Student: The target is the small subunit of a Paenibacillaceae nitrite reductase (NAD(P)H), and the binder is a 65-residue minibinder.

Target: MNVTQTEVYVGQVQDFLMQIGRVVVVGDTELAIFRTSDDTLYAVENSSPHPKGGPLAEGIVSGYYLYDPLHDWKIDLRSGEVQAPDRGTAVTYPVIVEGDRVKVCLRHQAIPVELK

Starting binder: SLERRMELYKAMYEKYQAKAIPMIKKAGSLEELKKDPNFRKLETIVTIAYAIYMFLKEYLAAKAQ

The predicted pose of the binder on its target:
């Protein structure tokens, strides 16, 4: 908890169909949210880490892995790490489920980094 | 929409199935195919994309009643 976090309500668990990614827009952030077969919810930015980019929400989920729908890169939903032989990192966001309410933690209101 | 998503999964399954066919034709055995991580990735994508397509098709048909 070393960064400013904002919890944003994104829906109820039943709003997320199993294995079918859902796009949720919060301010300037477009999220792809996936419900895996074990009822765990994962959130990533809906932007592929592949150099050509593209959305992630239509990807295939198997276990905690997401297959990029355009490039077939395999991405670990827990960390955003692209699996070998490919390289990259998708942006992930923590998901909090309280009862049937789903919230996503956005780490900051803007990127608070000292850019360049 | 879910209708647009359904059609995208159908297209995805068809695309990756077509990519898998030459690998099947070149393989000497089913065991050789199952060892190939590239083939296993395609198999995963095709299997799940088809399952999602069929689920959405049935789901949308039920919601239309």
């Amino acid at each position: 908890m070393n960064v400013t976090q904002t919890e944003v309500y994104v829906g109820q668990v039943q709003d997320f169909l199993m294995q079918i990614g859902r796009v949720v827009v919060v301010g300037d952030t477009e999220l792809a949210i996936f419900r895996t077969s074990d009822d765990t919810l994962y959130a990533v930015e809906n932007s592929s880490p592949h150099p050509k980019g593209g959305p992630l929400a239509e990807g295939i989920v198997s276990g905690y892995y997401l297959y990029d729908p355009l490039h077939d890169w395999k991405i670990d939903l827990r960390s955003g790490e692209v699996q070998a032989p490919d390289r990259g990192t998708a942006v992930t966001y923590p998901v909090i489920v309280e009862g049937d309410r789903v919230k996503v933690c956005l780490r900051h209101q803007a990127i608070p980094v000292e850019l360049k | 929409s879910l209708e647009r998503r359904m059609e995208l999964y159908k297209a995805m399954y068809e695309k990756y199935q077509a990519k898998a066919i030459p690998m099947i034709k070149k393989a000497g055995s089913l065991e050789e195919l199952k060892k190939d991580p590239n083939f296993r990735k395609l198999e995963t994508i095709v299997t799940i994309a088809y399952a999602i397509y069929m689920f959405l098709k049935e789901y949308l048909a039920a919601k239309a009643q």

How does the binder sit?

Tutor: Its first helix lies against target E58, I60, P69 and D72, while its third covers target I20, I60, S62, Y67 and D72. Every structure and outcome here is computed, and none is measured. We compare each design with the template, the best design so far.

Student: What does L8R do, in the first helix?

Tutor: Predicted binding is unchanged, so the template stays. Leucine rests against target E58, and arginine keeps that contact while adding a salt bridge, with no evident net gain.

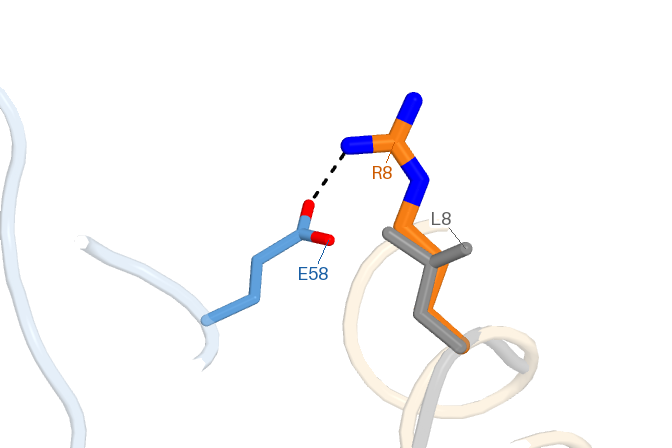
L8R beside target E58, with the old side chain gray, the new one orange and target residues blue. Throughout, dashed lines are the polar contacts of just the one model drawn; only those that persist from model to model count as bonds in the text.

Student: And L8F with I48Y, in the third helix?

Tutor: The predicted effect is neutral. F8 extends from target E58 to P69. Y48 keeps isoleucine's contacts with target I60 and S62 and hydrogen-bonds to the serine. The rings fit, but neither is kept.

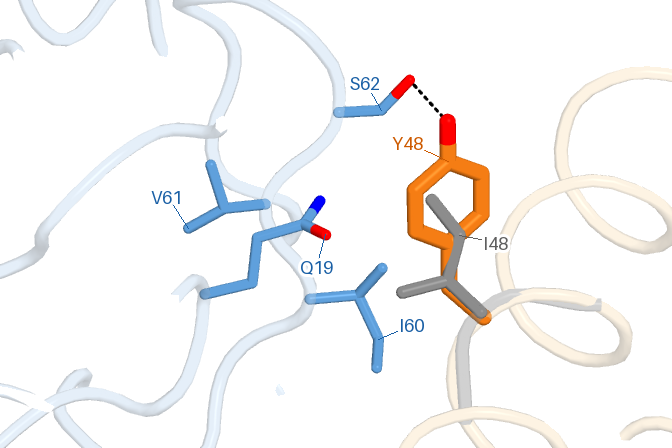
I48Y with target Q19, I60, V61 and S62.

Student: What about I48E?

Tutor: Predicted affinity rises, making this the template. Glutamate still lies against target I60 and S62, and now hydrogen-bonds to target Q19 and S62. Its carboxylate probably suits these polar neighbors better than isoleucine does.

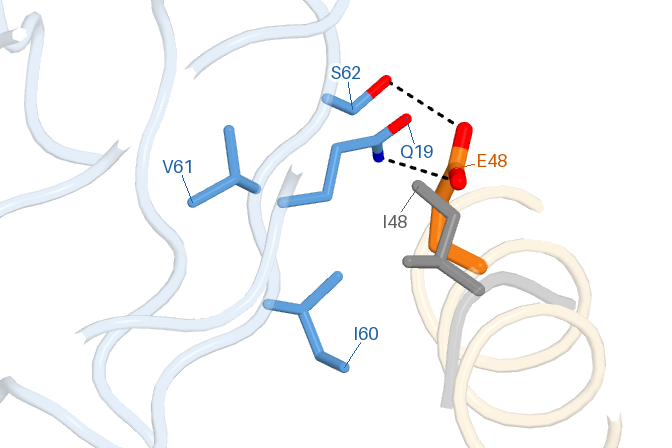
I48E with target Q19, I60, V61 and S62.

Student: How do I52K and L56F fare, further along that helix?

Tutor: The modelled interface deteriorates sharply. Both original residues touch target I20, but the new design has no reliable placement, so its contacts cannot be read. Charge or extra bulk may disrupt this nonpolar patch; either replacement could be responsible.

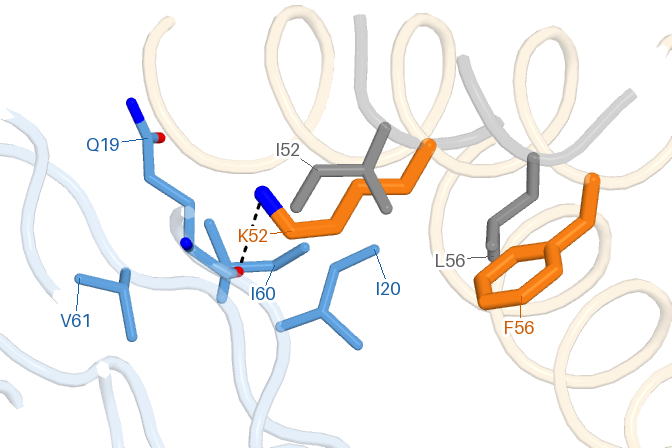
I52K and L56F with target Q19, I20, I60 and V61.

Student: What happens with T44I?

Tutor: Predicted affinity holds level, and the template stands. Isoleucine leans on target Y67 as threonine does, while binder E48 loses its hydrogen bond to target Q19 and its close fit against S62.

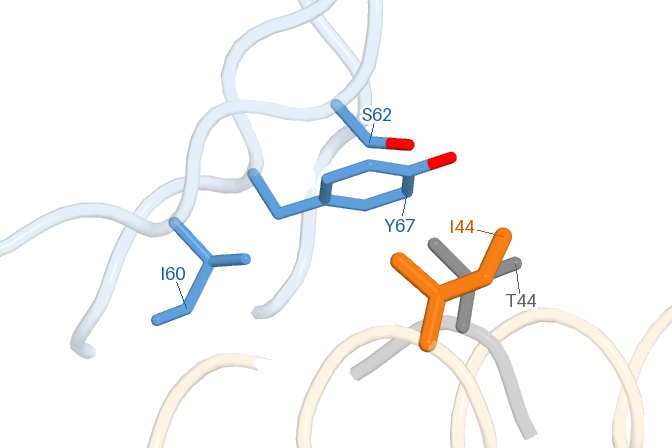
T44I near target I60, S62 and Y67.

Student: Suppose L8R is paired with I45M?

Tutor: This design outperforms in silico and becomes the template. R8 forms its salt bridge with target E58, and flexible M45 reaches beyond target Y67 to D72. Binder Y16 gains a hydrogen bond to that aspartate, and binder K19 replaces K41 as its salt-bridge partner, though binder Y9 and M12 lose some contacts. L8R alone was neutral earlier, which suggests methionine matters, but I45M is never tried alone.

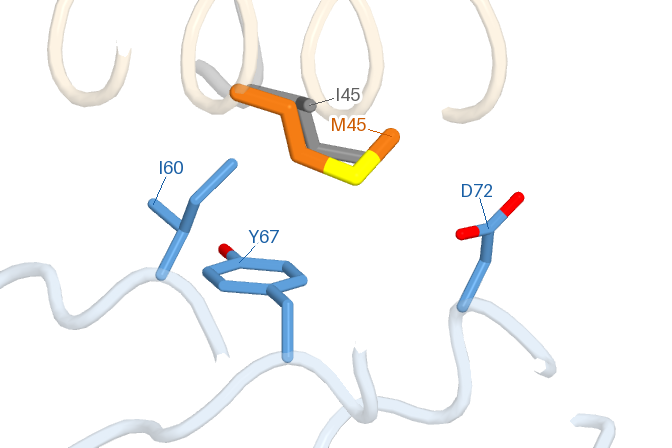
I45M with target I60, Y67 and D72.

Student: What about L2E with K41L?

Tutor: Predicted binding is greatly reduced, with no dependable docked arrangement. In the template, L2 touches target L17, while K41 lies along target Y67 and D72 and hydrogen-bonds to the latter's backbone. Glutamate is a poor partner for leucine, and L41 has no side-chain donor, so either could hurt.

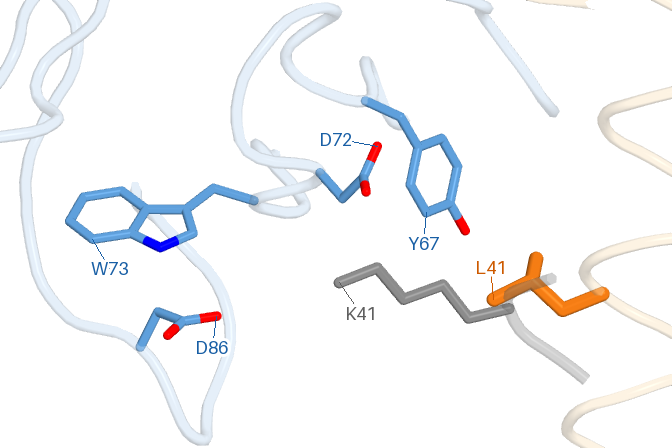
K41L with target Y67, D72, W73 and D86.

Student: And L2G with K15R?

Tutor: The predicted effect is strongly negative, and the binder's position is again uncertain. K15 only grazes target P69, and arginine preserves its charge. Glycine removes the side chain that meets target L17 and can loosen a helix, making it the likelier, though unproven, cause.

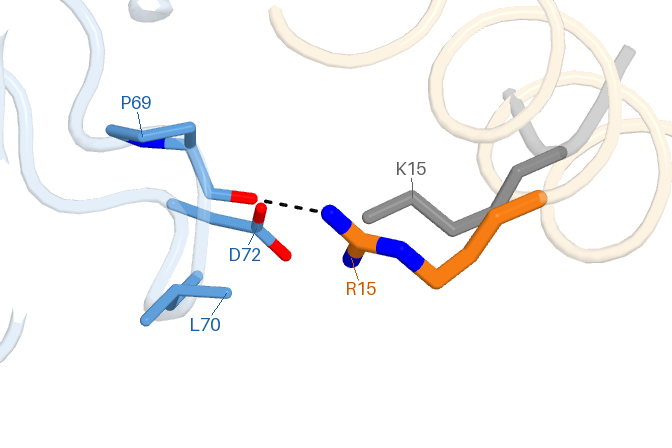
K15R near target P69, L70 and D72.

Student: How about Y16W with M45I?

Tutor: Predicted affinity falls. W16 still touches target D72 but loses tyrosine's hydrogen bond to it and its contact with target I60. I45 retains methionine's partners, while binder E48 loses its bond to target S62. The lost hydrogen bonds may explain the drop, but the replacements cannot be separated.

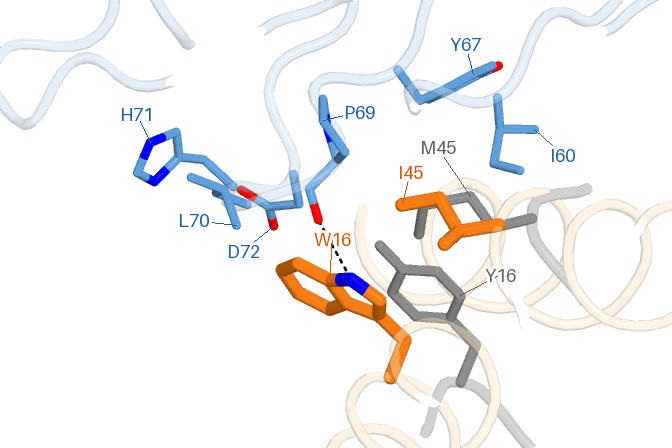
Y16W and M45I with target I60, Y67, P69, L70, H71 and D72.

Student: What do L2W and E48D do?

Tutor: The design underperforms in silico. W2 keeps the contact with target L17 and adds I20 and R22. The shorter D48 still hydrogen-bonds to target S62 but no longer reaches I60. That lost reach could outweigh the gains, or tryptophan may fit awkwardly.

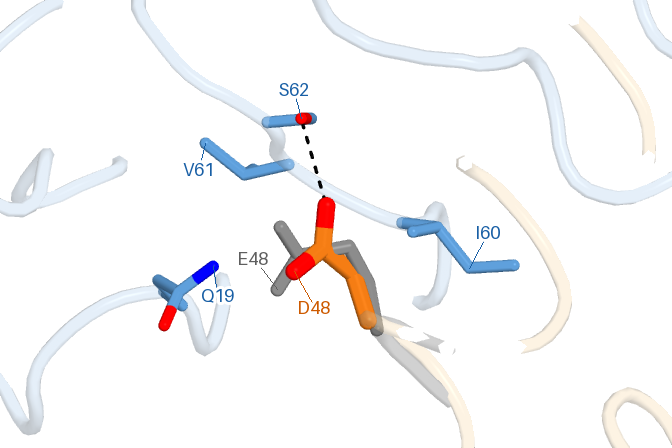
E48D with target Q19, I60, V61 and S62.

Student: And L2T alone?

Tutor: Predicted affinity falls steeply. Threonine makes no lasting contact with the target, and new hydrogen bonds from binder Y9 to the backbone of target E58 and G59 do not compensate. Together with the glutamate, glycine and tryptophan designs, this suggests position 2 needs a sizeable nonpolar side chain against target L17.

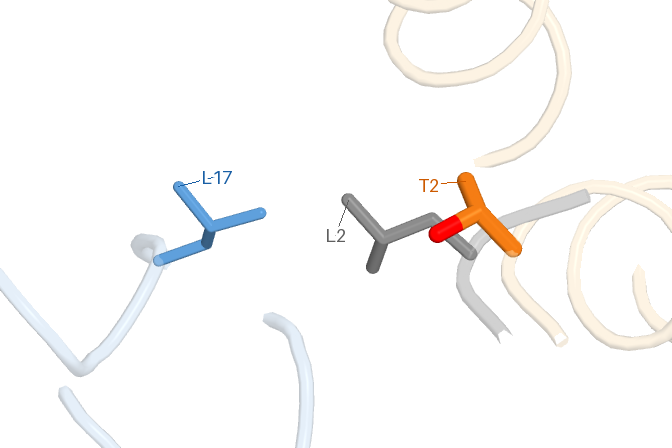
L2T beside target L17.

Student: What about M12K with T44I?

Tutor: The modelled interface deteriorates. K12 trades methionine's contact with target I60 for a hydrogen bond to the backbone of target E58, and binder K19 loses its salt bridge. I44 stays against target Y67. Since T44I was neutral on an earlier template, losing nonpolar contact at position 12 is the more plausible cause.

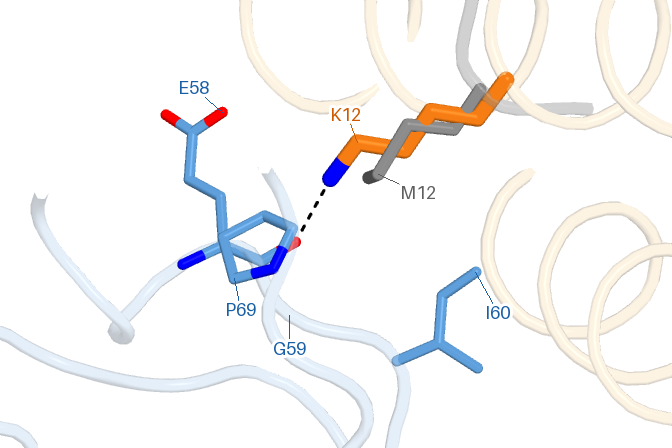
M12K with target E58, G59, I60 and P69.

Student: How do N38Q and T44E fare?

Tutor: Predicted binding is improved, and both join the template. Position 38, in the third helix, has no persistent target contact before or after. Where threonine simply touches target Y67, E44 lies against and hydrogen-bonds to both S62 and Y67, and forms a salt bridge with target K74. Binder I52 and F55 leave target I20, with I52 gaining I60. The glutamate's polar network is the likely explanation, although it is not tested separately.

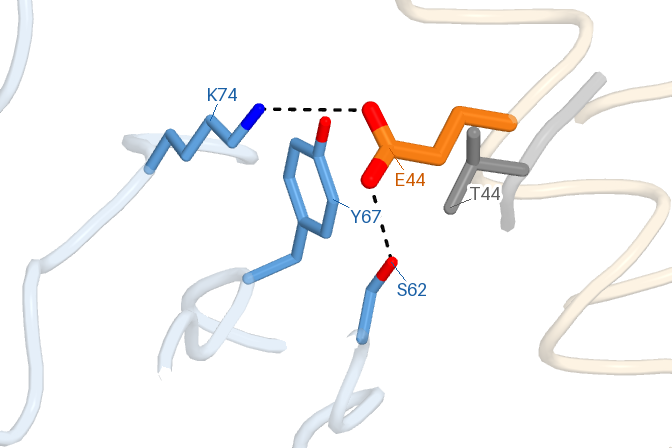
T44E with target S62, Y67 and K74.

Student: What does M12L do?

Tutor: Predicted affinity stays about the same, as does the template. Leucine preserves the contact with target I60 and adds P69, while binder K15 hydrogen-bonds to that proline's backbone. Either nonpolar side chain seems to serve.

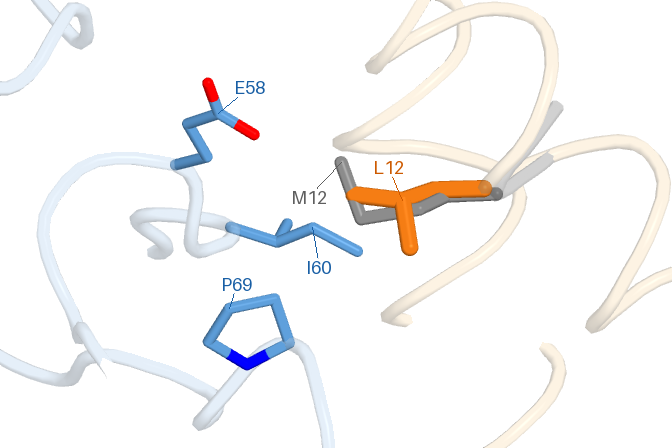
M12L with target E58, I60 and P69.

Student: And M12L together with L42Y?

Tutor: The predicted effect is positive, and this becomes the template. L12 rests on target I60, while Y42 just brushes target D72, where leucine has no stable contact. Binder K41 regains its salt bridge with D72, but binder Y16 loses its hydrogen bond there and its contact with I60. M12L alone was neutral, so L42Y makes the difference, at least alongside L12. Its faint contact does not explain why.

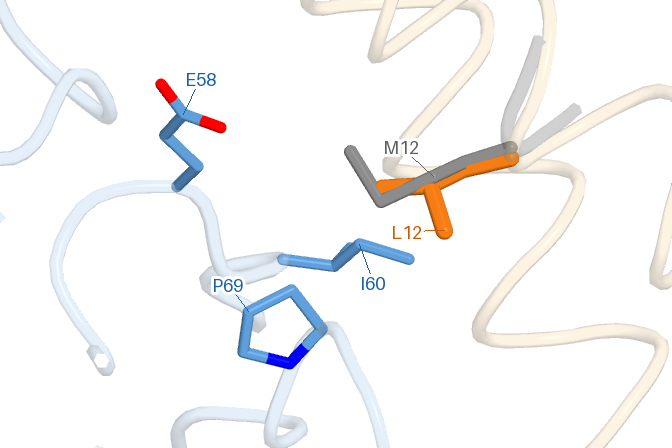
M12L with target E58, I60 and P69.

Student: What about A51N, in the third helix?

Tutor: Predicted binding is unchanged, so it is not kept. Neither side chain engages the target consistently, and a new hydrogen bond from binder R5 to the backbone of target A57 brings no clear benefit.

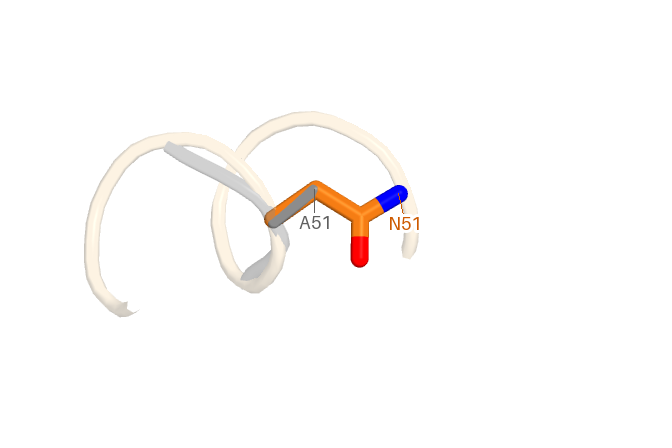
A51N, with no target residue close enough to be drawn.

Student: Which design is best overall?

Tutor: The one carrying L8R, M12L, N38Q, L42Y, T44E, I45M and I48E. It far outperforms the start in silico, and its interface is modelled with confidence.

Final binder: SLERRMERYKALYEKYQAKAIPMIKKAGSLEELKKDPQFRKYEEMVTEAYAIYMFLKEYLAAKAQ

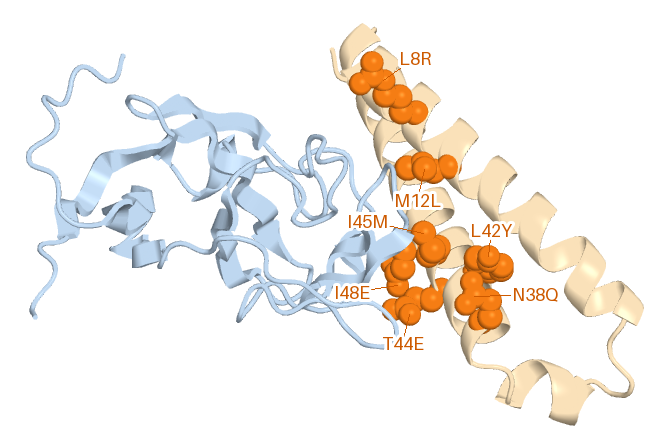
The final complex, with the target pale blue, the binder pale orange and side chains differing from the start as orange spheres.

Student: So what does this target want from a binder?

Tutor: The predictions favor nonpolar cover for target L17, I20 and I60: leucine at binder position 2, leucine or methionine at 12, and M45, I52 and L56. Around this, they favor matched polar groups, with binder E44 meeting target S62, Y67 and K74, and E48 beside S62, though its hydrogen bonds do not persist in the final model. Binder K41 and Y16 engage target D72, with Y42 nearby, while binder R5, R8 and Y9 gather around target E58, position 8 being tolerant.

The clearest thing to avoid is a small or polar residue at position 2. Lysine at 12 or 52, tryptophan at 16, leucine at 41, aspartate at 48 and phenylalanine at 56 also warrant caution, though each appears only alongside another replacement.